The target is a DUF4919 domain-containing protein from Elizabethkingia.

Target sequence: MKYKSYYLMLLGLLLPLAFSGQQKDLTKAPFECDLLKAYAEPIKGLKFERCEEPKELSQLMTTAYYSVSGKDHARIEKLLREKYKMPKLVPFMGYYETEHGGSGVIRKQEGENGSLYELDVKMSGKMKSGTDPKTGNYTVDSNSDLAEYTVAVSIWEL

Starting minibinder: MKLTEEQKILLKKALRYEEHEIVQVIYYVLREKGFSEEEVMGILAENPDKEALKNYVKELLRESEQ

Backbone model:
Amino acid sequence: MKYKSYYLMLLGLLLPLAFSGQQKDLTKAPFECDLLKAYAEPIKGLKFERCEEPKELSQLMTTAYYSVSGKDHARIEKLLREKYKMPKLVPFMGYYETEHGGSGVIRKQEGENGSLYELDVKMSGKMKSGTDPKTGNYTVDSNSDLAEYTVAVSIWEL
Amino acid sequence: MKLTEEQKILLKKALRYEEHEIVQVIYYVLREKGFSEEEVMGILAENPDKEALKNYVKELLRESEQ
């Protein structure tokens, strides 16, 4: 009886792995614009805004920009740090930015020519100006009131 | 200047960042290479907009290919 339960647990673990490989190819343009939806998985609390293809240089293939719901920034930062090893956000010159300008890595894929393609993620928050912490003129109840947060997801050919 | 492969990749990515992110990458790379705070802030002051910062990053990358 215990061995039958063990086999059922093993089958349950194997089935998700067998069907998890339906992500789109990072190595082949044209790229779909909502990169999380097409090449990874959507994240609750992110709203797709736009994508951009660079006009110069060949390494960046495209970037998708997402706005962060003000209530969700802490949860989203924690998720990106834990799941994709994105560096923590630190204050730097009027922004909260990933430490040292680093990124989390969502996926890597090797192309037929041996090039590596990378889907990465960064988060940043522009600090809101005008609050005087000495006087307490503006009492905020979360970091969402102190910053406007954005998530950028990019495909790179490394 | 000698750059590690990780630093080169970071600088290449920074060419596509927003201005404030390019500034942080330059600051980090130069400080790790032993530039003083004052030296780095002087360099950033000489490159006050996104295009100037991107040109500086391109020069760092070009010099690293020696």

All the structures and binding effects described here were predicted computationally, not measured.

With Y17L, the binder's predicted association with the target deteriorated. Tyr17, in a binder loop, had rested against target Lys122, and leucine only grazed that residue. The shorter, purely nonpolar side chain was probably a poor partner for the lysine. The starting design stayed on as the parent, meaning the best design so far.

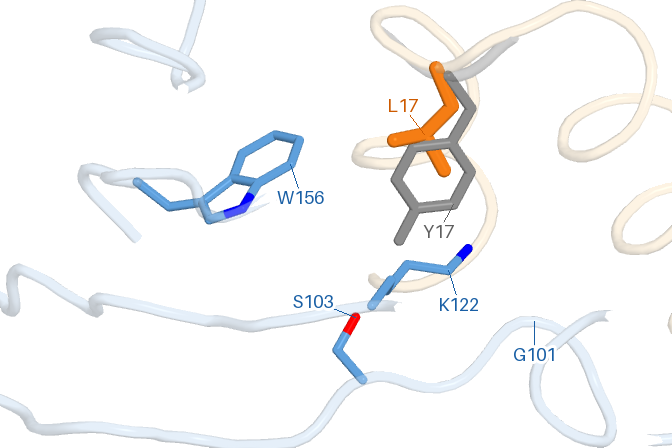
Y17L near target Lys122 and Trp156, with the old side chain gray, the new one orange and target residues blue. These views use one predicted model apiece and draw its polar contacts as dashes; only those that persist from model to model count as bonds in the text.

The model suggested that L10S+E21Q left affinity lower than the parent's. In helix 1, Leu10 had only brushed the target, and serine made no lasting contact. In helix 2, Gln21 traded the glutamate's salt bridge with target Lys122 for a hydrogen bond to target Glu97. I would suspect the lost charge pair, though neither edit was tried alone.

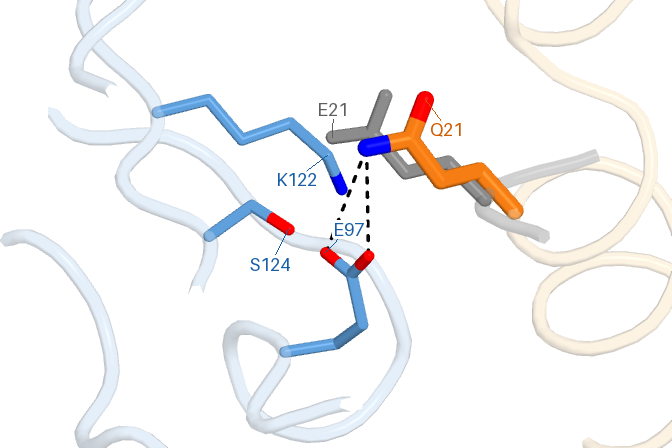
E21Q with target Glu97, Lys122 and Ser124.

Given K13G, the binder was expected to bind worse. Lys13 in helix 1 had formed salt bridges with target Glu118 and Asp120 while lying against Trp156. Glycine kept only a trace of the tryptophan contact. New salt bridges, from binder Arg16 to target Asp120 and binder Glu18 to target Arg50, apparently could not compensate.

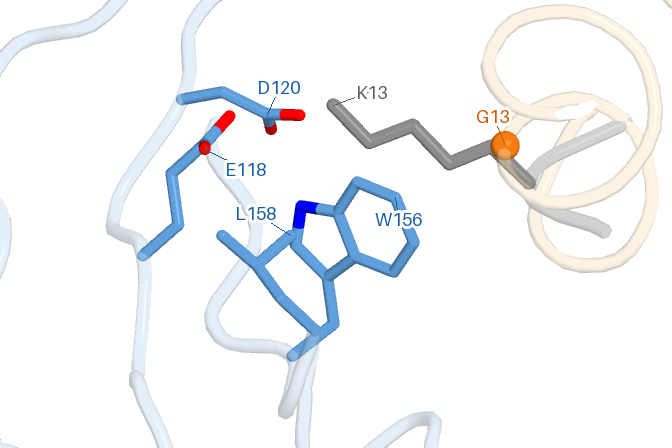
K13G beside target Glu118, Asp120 and Trp156.

Next came K13F, which hurt predicted binding badly. The ring settled against target Trp156 and Leu158, but both salt bridges were gone again. Taken with the glycine variant, this suggested that the two acidic target residues needed a positive partner, and that hydrophobic packing was no substitute.

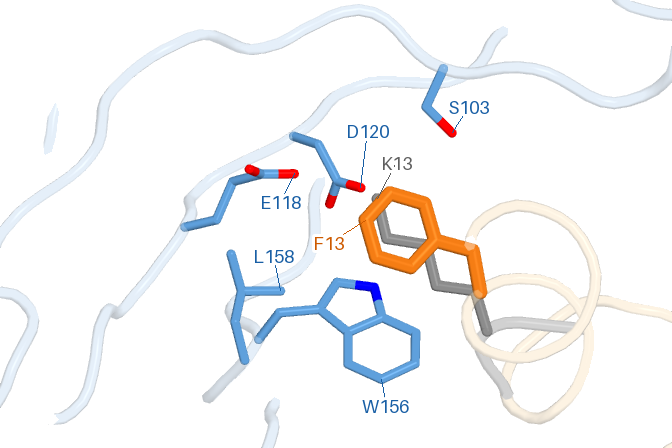
K13F among target Glu118, Asp120, Trp156 and Leu158.

With K12Y+Y28S, the modelled association improved, and this variant became the parent. In helix 1, Lys12 had hardly reached the target, whereas Tyr12 lay against target Gln59 and hydrogen-bonded to it. In helix 2, Ser28 kept the contact with target His100 using far less bulk than tyrosine. Nearby, binder Gln24 let go of target His100 and the Gly101 backbone. Either edit, or both, could have supplied the gain.

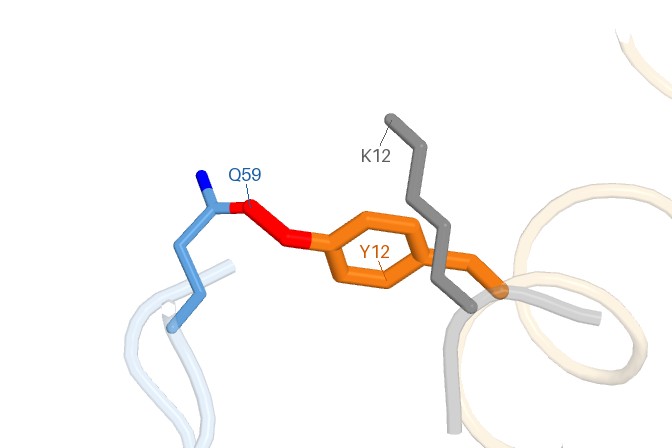
K12Y next to target Gln59.

According to the model, K13M+Q24H left affinity far below that of the new parent. Met13 had none of the lysine's salt bridges and no stable target contact. In helix 2, His24 stayed against target Phe92 but hydrogen-bonded to Glu97 in place of the Thr98 backbone. The whole binder shifted, and its Tyr12 lost target Gln59. The result fitted the earlier losses at position 13, although His24 may have contributed.

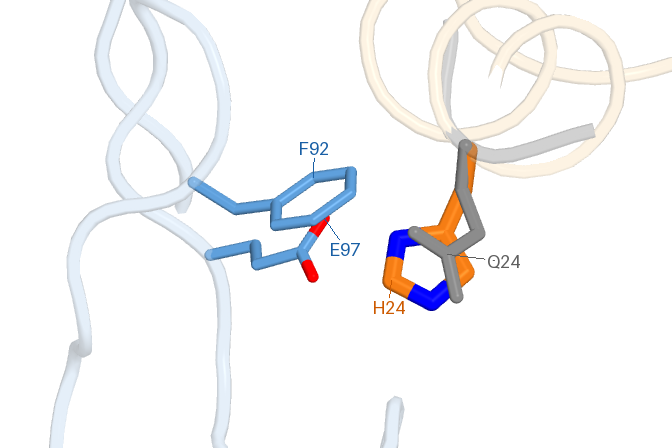
Q24H with target Phe92 and Glu97, the old binder superimposed on the new pose.

A binder carrying S28R was predicted to bind much worse. Arginine kept the serine's contact with target His100 and added a hydrogen bond to it. Elsewhere, however, binder Gln24 lost its bond to the target Thr98 backbone, and binder Met41 came away from target Met93. Accommodating a long side chain here may have disturbed the surrounding fit.

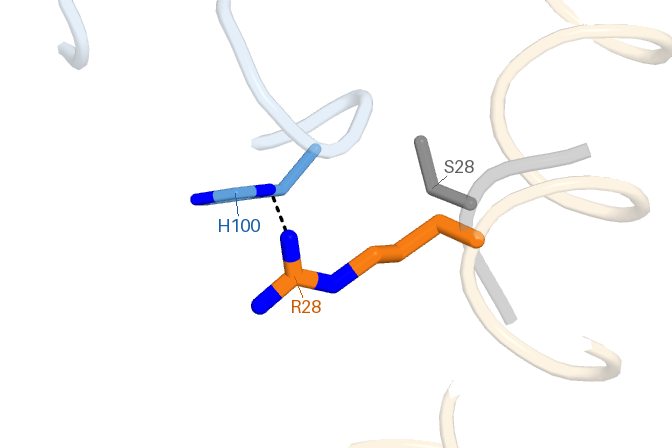
S28R alongside target His100.

Then there was H20W, which sharply weakened computed binding. His20 in helix 2 had sat against target Tyr95 and Glu97, with a hydrogen bond to the latter. Tryptophan kept Tyr95 and reached target Met93 but gave up Glu97. The compact, polar histidine ring probably suited that acidic neighbor much better than a broad indole did.

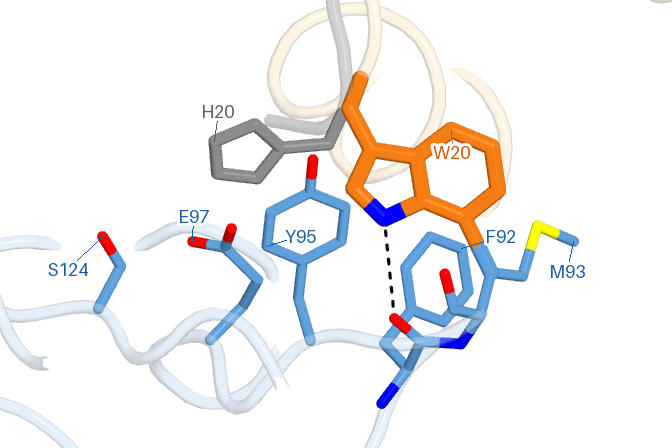
H20W near target Met93, Tyr95 and Glu97.

With V23K, the predicted association strengthened, and the edit was carried forward. Val23 in helix 2 had touched only target Phe92, while lysine reached both Phe92 and Met93. Binder Val25 also picked up target Gly101. The lysine formed no salt bridge, so the benefit may have come from its long hydrocarbon stem lying across nonpolar residues.

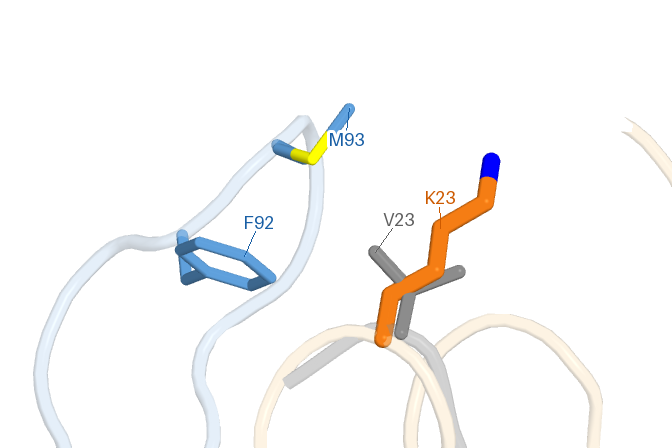
V23K beside target Phe92 and Met93.

The model indicated that E21D left affinity much lower than before. Aspartate kept the salt bridge to target Lys122, but its negative charge sat close to that of target Glu97. Being one methylene shorter than glutamate, it presumably had less freedom to reach the lysine while easing that repulsion.

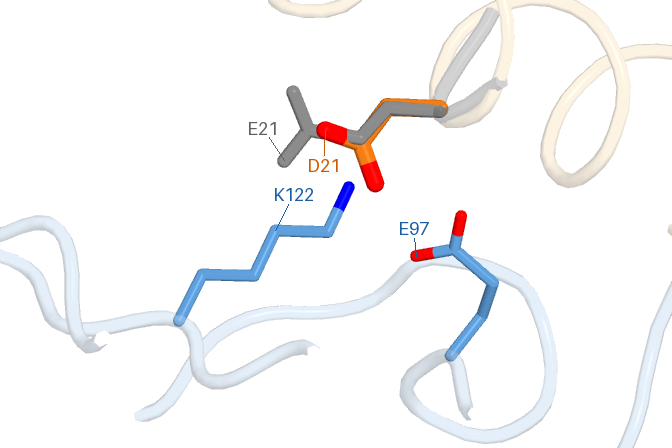
E21D with target Glu97 and Lys122.

Given Y12F, the binder was expected to bind about as well as the parent, which kept its tyrosine. Phenylalanine still leaned on target Gln59 but lacked the hydroxyl for a hydrogen bond. That bond therefore seemed to add little, and was unlikely to explain the earlier gain from K12Y+Y28S.

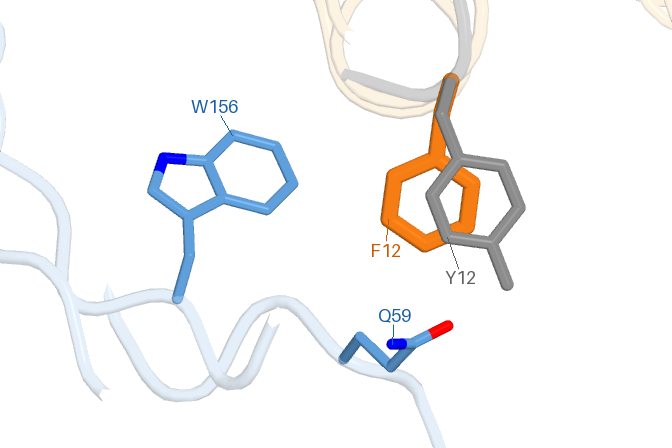
Y12F near target Gln59 and Trp156.

As for Y12L+Y17Q, it made no real difference to predicted binding and was not kept. Leu12 barely reached target Gln59. Gln17 exchanged the tyrosine's packing against target Lys122 and Trp156 for a hydrogen bond to Lys122. Since leucine at position 17 had fared worse, a polar tip may have mattered more there than a ring, though the paired edits could have offset each other.

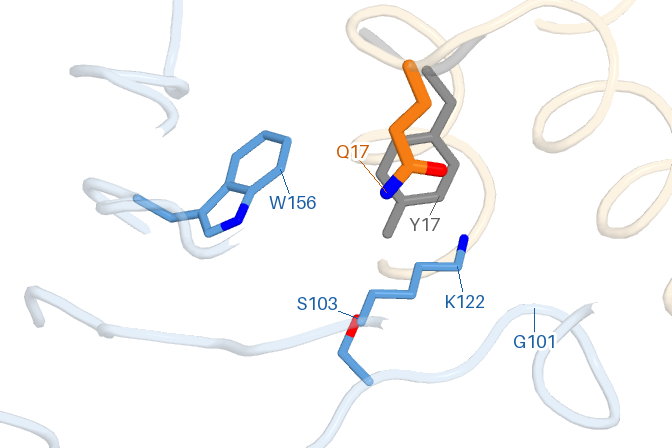
Y17Q beside target Lys122 and Trp156.

With Q24K, the computed association improved, giving a new parent. Lysine retained the contacts with target Phe92 and Glu97, dropped the hydrogen bond to the Thr98 backbone, and extended to Glu99. A positive charge near two glutamates plausibly helped, even without a salt bridge. The gain came despite binder Lys23 leaving target Phe92 and binder Ser28 losing a hydrogen bond to target His100.

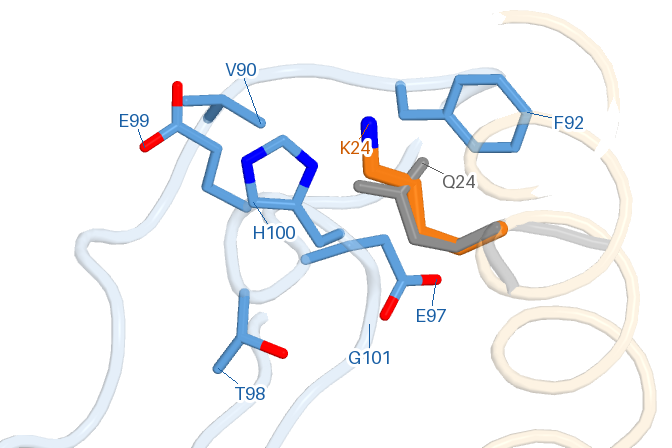
Q24K among target Phe92, Glu97, Thr98 and Glu99.

The model suggested that L44F left affinity roughly where it was. Leu44 in helix 3 had only skimmed target Phe92 and Met93. Phenylalanine made fuller contact with Met93, and binder Lys23 regained target Phe92. The extra packing brought no clear benefit, so the parent retained leucine.

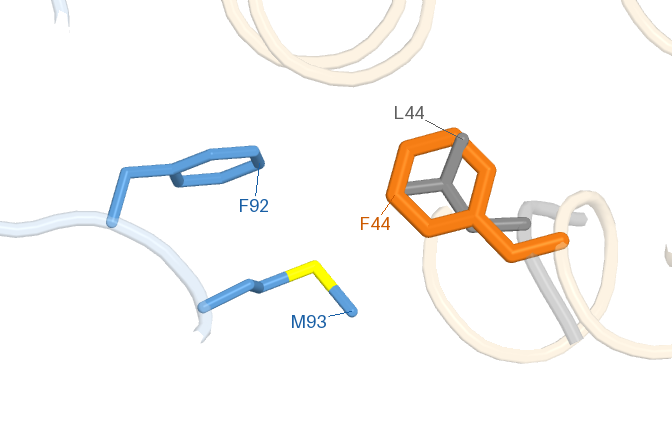
L44F next to target Phe92 and Met93.

Once given L10K+R16N, the binder was predicted to bind much as before, and the parent stood. Lys10 hydrogen-bonded to the backbone of target His100, a residue leucine had merely brushed. Also in helix 1, Asn16 kept the arginine's contact with target Leu60, lost Trp156 and bonded to Ser58. Gains and losses may have cancelled, or both positions may simply have been tolerant.

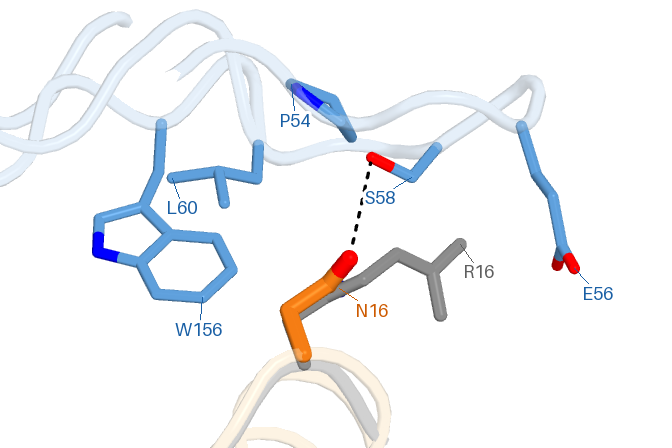
R16N with target Ser58, Leu60 and Trp156.

Turning to K24L, this edit hurt modelled binding. Leucine held on to target Phe92 and Glu97 but contacted His100 and Gly101 instead of Glu99. Binder Val25 lost target Gly101, and binder Glu21 ended up near the like-charged target Glu97. This supported the idea that Lys24 offered useful charge in an acidic area as well as packing.

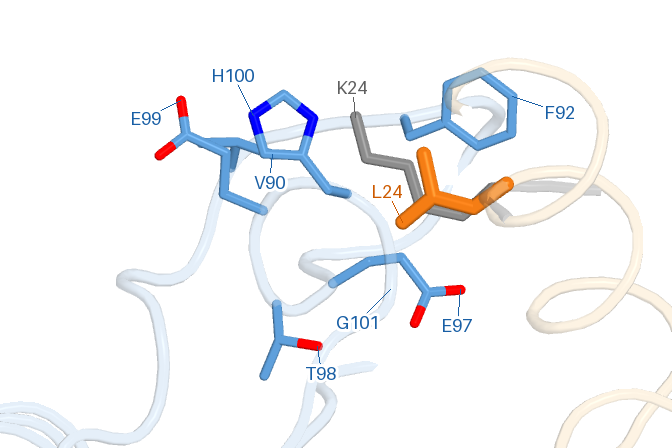
K24L among target Phe92, Glu97, Glu99, His100 and Gly101.

With H20R, the predicted association weakened. Like histidine, arginine lay against target Tyr95 and Glu97, and it turned the hydrogen bond with Glu97 into a salt bridge. The contacts alone did not explain the loss. Alongside the tryptophan result, it hinted that this site preferred histidine's size and shape.

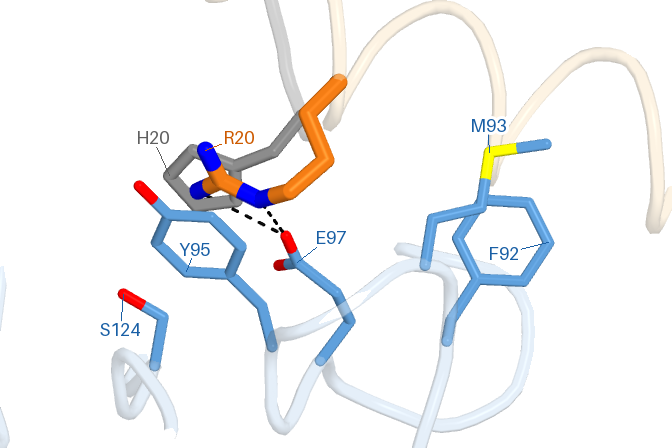
H20R near target Tyr95 and Glu97.

In the model, L10Y+Y17F left affinity far lower than the parent's. Tyr10 pressed against target Gly102, in a loop that leucine had scarcely touched, while Phe17 kept the tyrosine's contacts with target Lys122 and Trp156. No lost contact accounted for the drop. Crowding at position 10 and the missing hydroxyl at 17 were both possible causes.

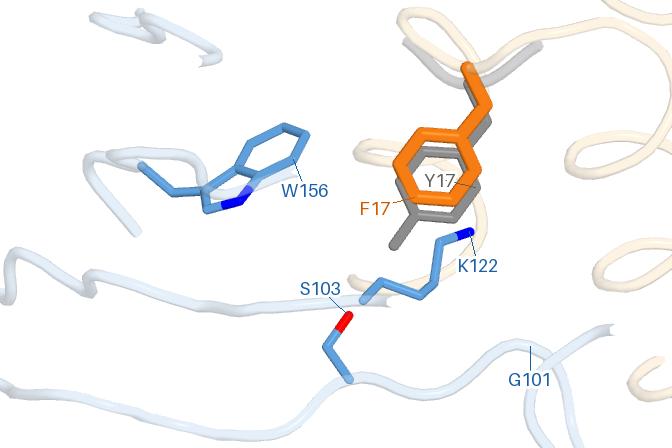
Y17F with target Gly101, Ser103, Lys122 and Trp156.

The best design overall carried K12Y+V23K+Q24K+Y28S. It was predicted to bind far better than the starting design, and its interface was modelled with confidence.

Final minibinder: MKLTEEQKILLYKALRYEEHEIKKVIYSVLREKGFSEEEVMGILAENPDKEALKNYVKELLRESEQ

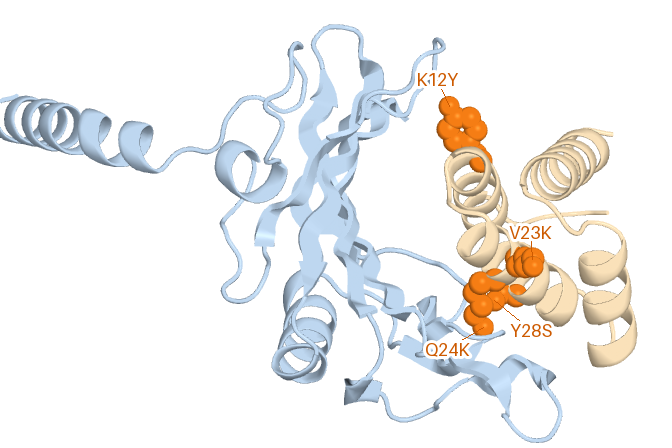
The final complex, with the target pale blue, the binder pale orange and side chains that differ from the start as orange spheres.

For this target, the predictions favored three binder anchors: Lys13 pairing with target Glu118 and Asp120 beside Trp156, His20 against target Tyr95 and Glu97, and Glu21 reaching target Lys122. Every variant that replaced one of these fared worse. Along helix 2, they also favored long, positive side chains, with Lys23 on target Met93 and Lys24 spanning target Phe92, Glu97 and Glu99. Binder Tyr27 and Met41 covered target Phe92 and Met93, respectively, but were never varied.

With less certainty, the predictions favored a small residue at binder position 28, facing target His100, and a polar-tipped one at 17, facing target Lys122. Binder positions 12, 16 and 44 appeared more forgiving. The things to avoid were an uncharged residue at 13, a larger one at 20, a shorter acid at 21, leucine at 17 or 24, arginine at 28, and the combination L10Y+Y17F. An added hydrogen bond or salt bridge was not enough to raise predicted affinity, which seemed to depend on matching both charge and side-chain length to the site.